# Designing a minibinder against a large polyvalent protein-associated domain

This site sets greasy and charged chemistry side by side. Its helices display leucine, isoleucine, methionine and tryptophan among arginines, lysines and polar backbone groups, so a binder has to cover nonpolar surface without stranding the polar groups around it. The target is a large polyvalent protein-associated domain-containing protein from Pseudomonadota, and the binder is a three-helix minibinder of 91 residues.

Target sequence: MQLTQSHIERINRLWLAMSCDKWDESKHPRAANGQFGKGSGNSPEKKSSNTEIPSLKGNELGSYKDMKELRQKARLYALNFTGKSFANSETGNEISVAMSGVKHTIAGASEDLVKTIPAIPDLIRTATLLETKPDKHGDVNSLGVEIYQAKLSVGGREREIIMTVKHWKDGRRYYDHGYMKR

Starting binder sequence: SLDDEIDQLFSEIIGFLNRSVALIEAYFAAHGGNVPPKVKKAYEYALMMRDALRNQRSNFKKLPLDEKRELFGKLKYAKAAVDIGADEDAQ

A model of the two together, with the target as the first chain:
Amino acid sequence: MQLTQSHIERINRLWLAMSCDKWDESKHPRAANGQFGKGSGNSPEKKSSNTEIPSLKGNELGSYKDMKELRQKARLYALNFTGKSFANSETGNEISVAMSGVKHTIAGASEDLVKTIPAIPDLIRTATLLETKPDKHGDVNSLGVEIYQAKLSVGGREREIIMTVKHWKDGRRYYDHGYMKR
Amino acid sequence: SLDDEIDQLFSEIIGFLNRSVALIEAYFAAHGGNVPPKVKKAYEYALMMRDALRNQRSNFKKLPLDEKRELFGKLKYAKAAVDIGADEDAQ
């Protein structure tokens, strides 16, 4: 069996199928018919409290030609942790990550911000809750917005990441958006 | 069952990716690291997709039924994309 051009094309077609907007249009986890748990994507991880800043090398998404490819790789990488929840060490709050929050973060984002996507679970675990605000858009299902701040070392350089978390009336918290503090 | 059908699609697509990785690694060995960019890129894609699919395969049974149905449709679409040209590669 030899590597053929046809085989390369099949790999590329699968990549397009998995990295397109249609594949990553998953929504917030929906409540089941009352009786079923909503534990999909739960991480049972008891992350030890640590004083160390999460770190990335900065190359976790690999090589890319342009921002479009970088965002595609970020979305595909995020499939490793979307559908899961991670406990914030300070508050004990369990925060779920869906692809919608990842897409919100990377839309129009700088190269530096997109490269931080692999750290989202650790950022959630180590973040400090800065404030809680009411949801100004009047969504009847929202309890408010929580603002978290985390530190991240990327290639030895310290960065600060702000994360917005939506808190819904059903009790669930969802990662909504991330951005770099200046 | 839906779970069995989803798991079978994961198995088939991951199997394709395992074979893809093996073929590309054999290509690297035969060419001493002198590899066209498109082959190198395909390798990176195959590794990333395989990791992502293995993770989703390990977690999908906990999904609500509606989300399982959505996943099933996505996997069928992905399988169809893989199946284009499969006869030419199967020697």
């Amino acid at each position: 069996m030899q590597l053929t051009q046809s085989h390369i094309e099949r790999i590329n077609r699968l990549w397009l199928a998995m990295s397109c907007d249609k594949w990553d249009e998953s929504k917030h986890p929906r409540a089941a018919n009352g009786q079923f748990g909503k534990g999909s994507g739960n991480s049972p991880e008891k992350k030890s409290s640590n004083t160390e800043i999460p770190s990335l090398k900065g190359n976790e998404l690999g090589s890319y030609k342009d921002m479009k490819e970088l965002r595609q790789k970020a979305r595909l990488y995020a499939l490793n942790f979307t559908g899961k929840s991670f406990a914030n060490s300070e508050t004990g709050n369990e925060i779920s990550v869906a692809m919608s929050g990842v897409k919100h973060t990377i839309a129009g984002a700088s190269e530096d911000l997109v490269k931080t996507i692999p750290a989202i679970p650790d950022l959630i675990r180590t973040a400090t809750l800065l404030e809680t605000k009411p949801d100004k858009h009047g969504d009847v299902n929202s309890l408010g917005v929580e603002i978290y701040q985390a530190k991240l070392s990327v290639g030895g350089r310290e960065r600060e990441i702000i994360m917005t978390v939506k808190h819904w009336k059903d009790g669930r918290r969802y990662y909504d958006h991330g951005y770099m503090k200046r | 069952s839906l779970d069995d059908e989803i798991d079978q699609l994961f198995s088939e697509i991951i199997g394709f990716l395992n074979r893809s990785v093996a073929l590309i690694e054999a290509y690297f060995a035969a060419h001493g690291g002198n590899v066209p960019p498109k082959v190198k890129k395909a390798y990176e894609y195959a590794l990333m997709m395989r990791d992502a699919l293995r993770n989703q395969r390990s977690n999908f049974k906990k999904l609500p039924l509606d989300e399982k149905r959505e996943l099933f449709g996505k996997l069928k679409y992905a399988k169809a994309a893989v199946d284009i040209g499969a006869d030419e590669d199967a020697q």

Every structure and every effect on binding described here comes from computation, not experiment. Each design is made from, and compared with, the template, meaning the best design so far. Substitutions always belong to the binder.

## Along the target's helices

Is the starting binder improved by V82M, in helix 3? It appears not; predicted binding hardly changes. The binder's V82 rests against target L14 and hydrogen-bonds through its backbone to target R10. Methionine keeps that bond but gives up the L14 contact, while hydrogen bonds appear elsewhere, from binder Q56 and G85 to target L79 and S6 respectively. These changes may offset one another. The template keeps valine.

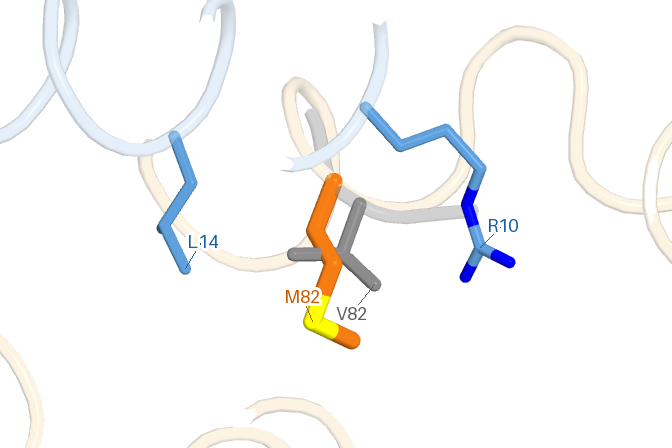
V82M beside target R10 and L14, with the old side chain in gray, the new one in orange and target residues in blue. The close-ups each come from a single predicted structure, whose polar contacts are dashed; some don't hold up in repeat predictions, and the text doesn't count them.

What is the effect of N59Y, in helix 2? It is favourable: modelled binding improves. Asparagine only grazes target K84, whereas tyrosine lies against both G83 and K84. A hydrogen bond to the backbone of target L79 also passes from binder N55 to Q56. Either the ring's broader contact or this local rearrangement could explain the gain in this template. N59Y is carried forward.

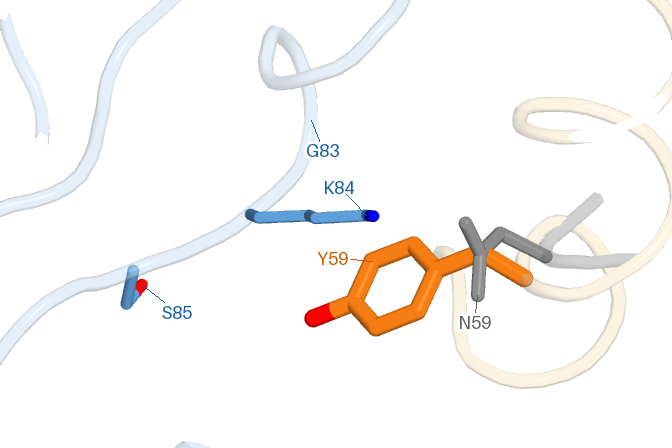
N59Y with target G83, K84 and S85.

Does A46K, in the middle of helix 2, impair binding? Yes, predicted binding is severely impaired. The small alanine sits just within reach of target I11. With lysine, the complex cannot be modelled reliably, so there are no new contacts to read. A plausible inference is that a long, charged side chain finds neither room nor enough water beside this nonpolar residue. The substitution is dropped.

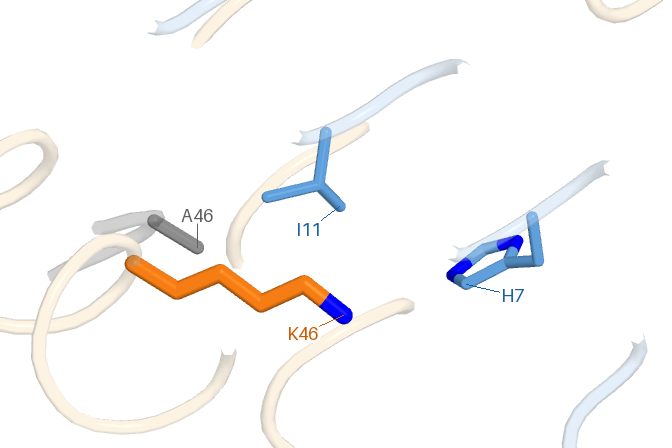
The site of A46K, near target H7 and I11.

Does the binder lose or gain affinity with I84Y, in the loop after helix 3? Neither gain nor loss is predicted. Both side chains lean on target R13. The tyrosine design also shows a backbone hydrogen bond to R13, and another bond from binder Y59 to the backbone of target T82, but these bring no evident benefit. Isoleucine stays.

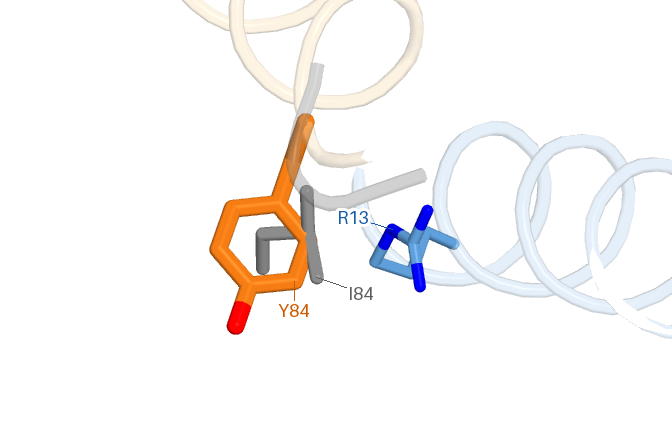
I84Y next to target R13.

True or false: with K74F, in helix 3, the binder no longer binds as well as the template? False; it is predicted to bind better. Lysine lies against target W23 and hydrogen-bonds to its backbone. Phenylalanine gives up that bond but touches both W23 and M18, and an uncharged ring probably suits this nonpolar pair better. Elsewhere, binder Q56 gains a hydrogen bond to target T82, and binder A81 loses one to target R13. K74F joins the template.

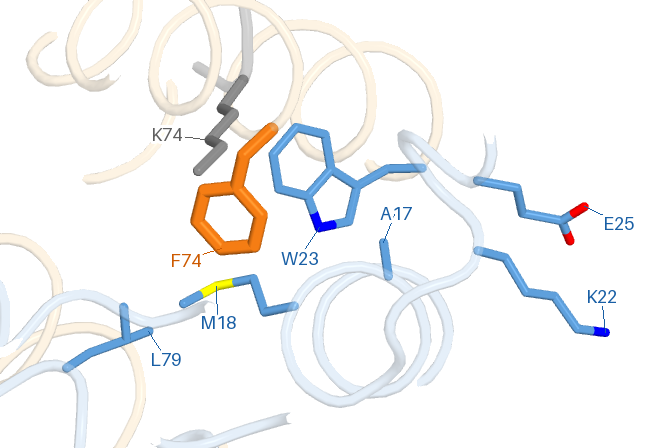
K74F among target A17, M18, W23 and L79.

## Binder helix 2 and its neighbours

Is the binder improved by K38R and E44R together, both in helix 2? It appears not; computed binding becomes far worse. Arginine at 38 preserves the hydrogen bond to target Q5, but arginine at 44 loses the glutamate's salt bridge to target K73 and finds no lasting partner. Binder K41 also loses its salt bridge to target E69, and binder M48 its contact with K73. Reversing a charge beside a target lysine is a likely cause, although neither substitution is tested alone. Both are discarded.

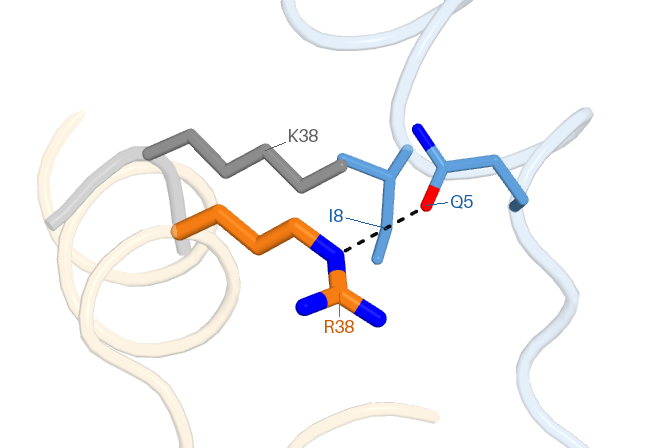
K38R with target Q5 and I8.

How does A46T affect binding? Favourably: the model predicts an improvement. Threonine, like alanine, only brushes target I11, and the one other change is a lost contact between binder A81 and target R13, so the contacts do not explain the gain. Taken with A46K, the result suggests that this position accepts a compact, neutral side chain but not a long, charged one. A46T is kept.

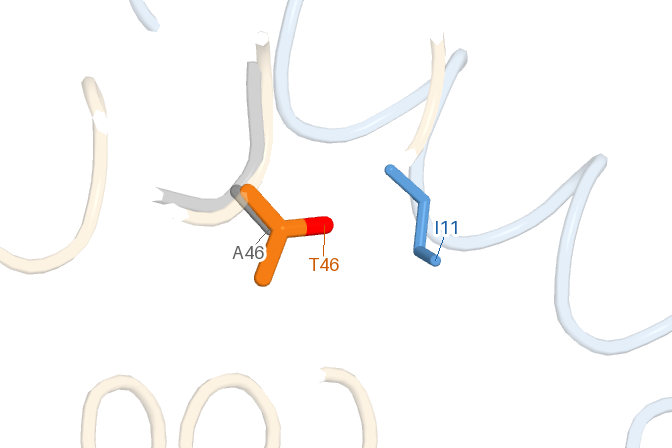
A46T beside target I11.

Does pairing D51Q, in helix 2, with L63M, in the following loop, impair binding? No, it improves predicted binding. The direct contacts look much the same: position 51 still skims target N80, and position 63 still rests on target G83. Nearby, binder Y59 gains contact with target T82 and a hydrogen bond to the backbone of target L79, while binder N55 stops packing against N80. Removing a charge or adding a flexible side chain might let this region settle differently, but the credit cannot be divided. Both substitutions enter the template.

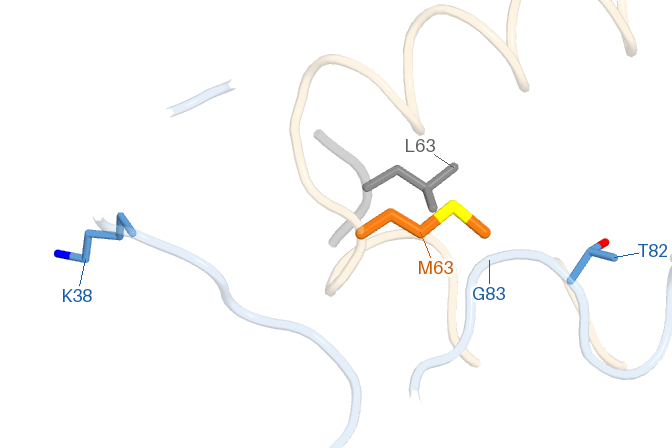
L63M with the target's K38, T82 and G83.

## Around the target's N-terminus

Is affinity lost or gained with K38S, early in helix 2? Neither, according to the prediction. The short serine loses the lysine's hydrogen bond to target Q5, while binder Y77 picks up a contact with target K22. The Q5 bond therefore seems dispensable. This tolerance also casts more suspicion on E44R in the earlier pair, without proving K38R harmless. The template retains lysine.

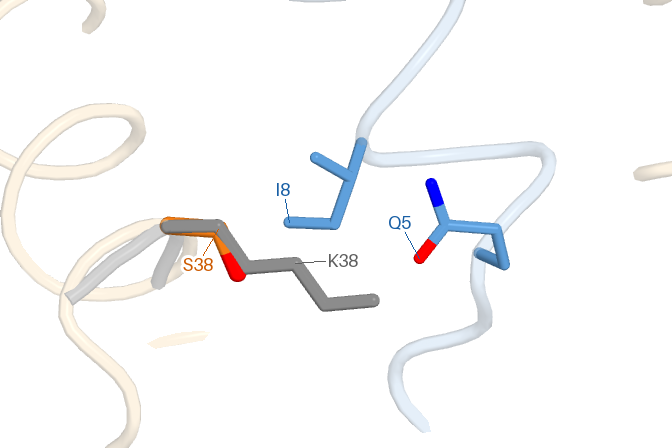
K38S near target Q5 and I8.

True or false: L23H, in helix 1, leaves the binder weaker than the template? False; it is expected to bind about as well. Leucine touches target M1, Q2, L3 and H7, while histidine keeps only M1 and L3. The contacts with Q2 and H7 apparently contribute little from this position. L23H is not adopted.

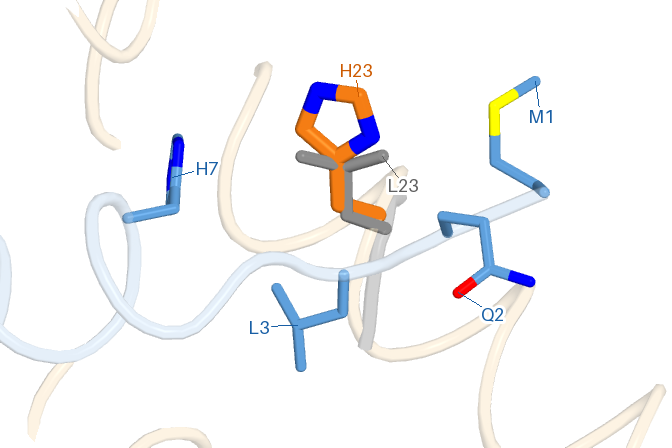
L23H with target M1, Q2, L3 and H7.

## The target's L79 to K84 stretch

Is the binder improved by Y59N, which restores the starting residue? It appears not; modelled binding stays about level. Tyrosine covers target T82, G83 and K84 and hydrogen-bonds to the backbones of L79 and T82. Asparagine touches K84 and bonds to the backbone of G83, and binder N55 regains its packing against target N80. Tyrosine's earlier advantage thus seems to depend on the surrounding sequence, which has since changed. With nothing gained by reverting, Y59 stays.

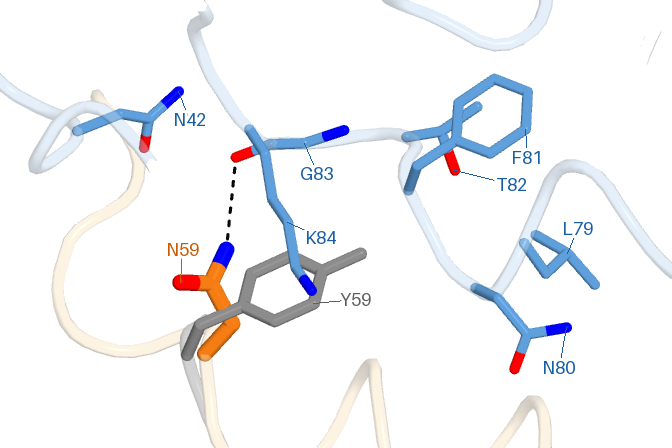
Y59N along target L79 to K84.

What is the effect of combining L23A with Y59N? It is neutral: predicted binding is essentially unaltered. Alanine at 23 keeps target M1 and L3 but loses Q2 and H7, as histidine does. Asparagine at 59 again trades the ring's contacts for a bond to the target's G83 backbone and contact with K84. Binder D89 also loses its hold on target H7 and its packing against R10. None of these lost contacts appears essential, and the template is unchanged.

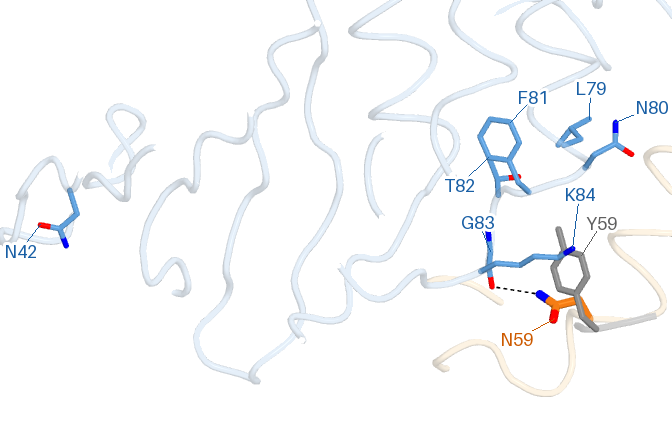
Y59N, from the design that also carries L23A, along target L79 to K84.

Does Y59F impair binding? No; computed binding is left intact. Removing the hydroxyl removes the hydrogen bonds to the backbones of target L79 and T82, while the ring still covers T82, G83 and K84. Such bonds may be worth little because the same groups can bond to water when the proteins are apart. Tyrosine remains.

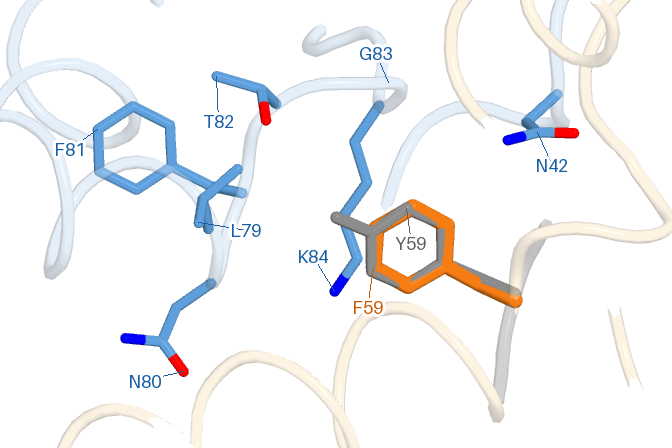
Y59F with target L79, T82, G83 and K84.

Does A52I, in helix 2, lose or gain affinity relative to the template? It loses affinity in the prediction. Alanine sits against target L79, and isoleucine reaches L76 as well. However, binder M49 loses its own contact with L76, and binder Q56 loses its hydrogen bonds to target T82. New contacts from binder N55 to target N80 and from binder Y77 to target K22 do not make up the difference. The bulky, branched side chain probably disturbs the fit of its neighbours, and alanine is retained.

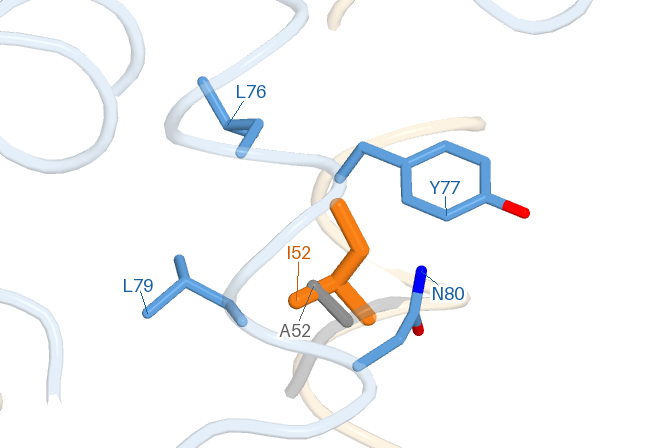
A52I facing the target's L76, Y77, L79 and N80.

## Binder helix 3 and the tail

True or false: with A86Q, in the tail, the binder holds the target less well? False; predicted binding is about the same. Alanine scarcely reaches target R10, and the longer glutamine lies against it. Extra contact between flexible polar side chains may repay little more than the cost of ordering them. The substitution is left out.

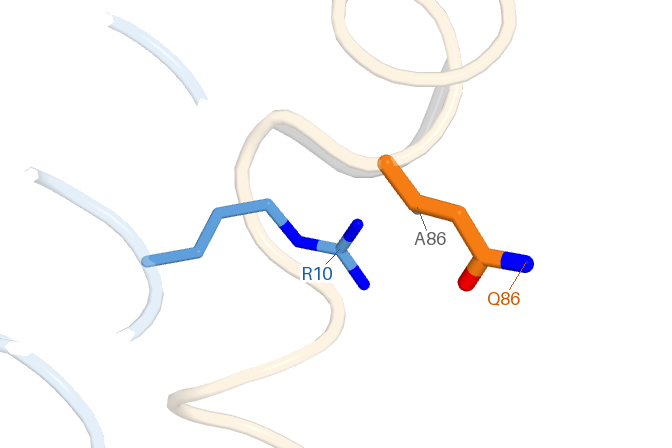
A86Q next to target R10.

Is the binder improved by F74Y? It appears not; the model shows no real change in binding. In this template phenylalanine touches target M18, W23 and L79. Tyrosine keeps those contacts and adds a hydrogen bond to the M18 backbone. Since both rings do about equally well, the advantage over lysine probably comes from aromatic packing or the loss of charge. Phenylalanine stays.

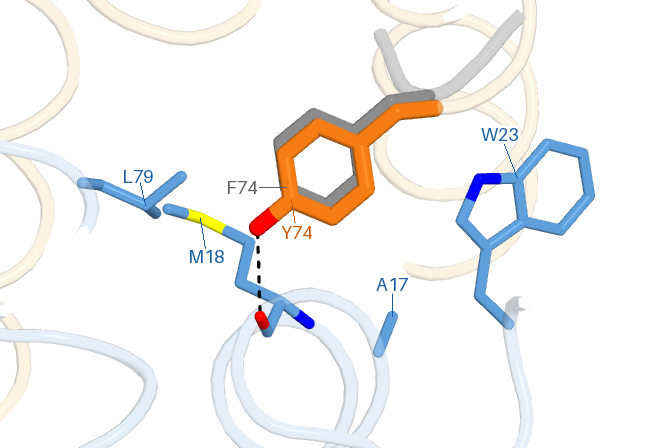
F74Y among target A17, M18, W23 and L79.

How does D66A, near the start of helix 3, affect binding? The predicted effect is neutral. Aspartate forms a salt bridge with target R172, whereas alanine has no persistent partner. In the starting complex this aspartate pairs with target R30 instead, which suggests a loose, exchangeable interaction of little net value. The template keeps D66.

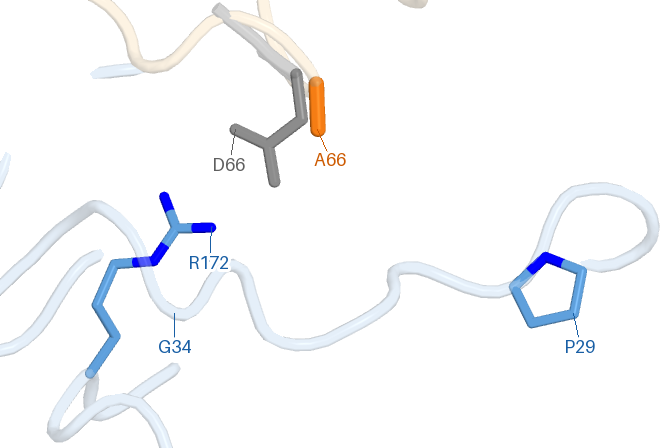
D66A near target P29, G34 and R172.

Does D89L, near the end of the tail, impair binding? No; binding is predicted to hold. Aspartate hydrogen-bonds to target T4 and H7, lies against H7 and R10, and forms a salt bridge with R10. Leucine keeps none of this, although binder A81 regains its backbone hydrogen bond to target R13. Pinning down a tail and stripping water from its charge may cost about as much as the aspartate's contacts return. D89L is not carried forward.

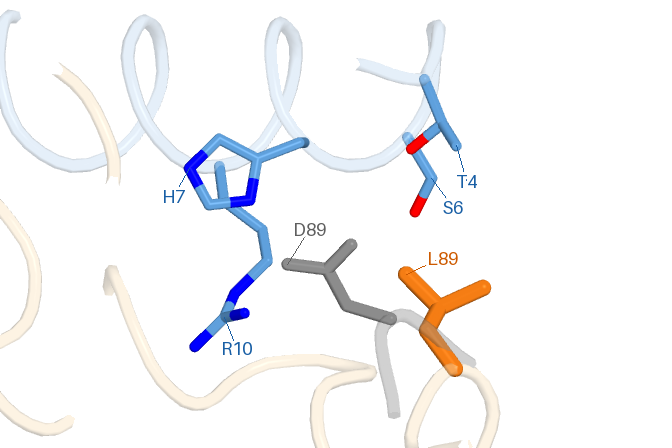
D89L with target T4, S6, H7 and R10.

## The whole interface

The best design overall carries A46T, D51Q, N59Y, L63M and K74F. It is predicted to bind far better than the starting binder, and its interface is modelled with confidence.

Final binder sequence: SLDDEIDQLFSEIIGFLNRSVALIEAYFAAHGGNVPPKVKKAYEYTLMMRQALRNQRSYFKKMPLDEKRELFGFLKYAKAAVDIGADEDAQ

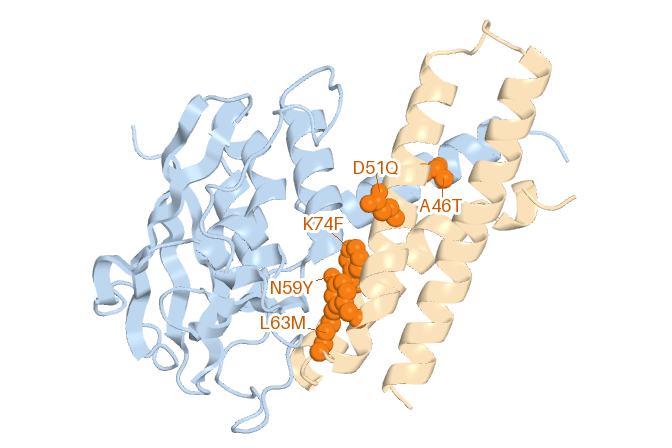
The final complex, with the target in pale blue, the binder in pale orange and side chains that differ from the start as orange spheres.

The predictions favour a nonpolar core. Binder I13, F16, L17 and V82 gather around target L14, while Y45, M48, M49 and L53 cover target W15, M18 and L76. Most of these residues are never substituted, so their importance is inferred from the structure alone. The substitutions support an aromatic ring at binder position 74, a compact neutral residue at 46, preferably threonine, and a small one at 52. Q51 and M63 are favoured as a pair, and glutamate at 44, opposite target K73, looks worth preserving.

Binder position 59 accepts tyrosine, phenylalanine or asparagine in the final setting, and positions 23, 38, 66, 82, 84, 86 and 89 each tolerate at least one alternative. Adding or removing a hydrogen bond at these places makes little predicted difference. What the predictions disfavour lies along helix 2: lysine at 46, the bulk of isoleucine at 52, and the paired arginines at 38 and 44, where the charge reversal facing target K73 is the likelier problem.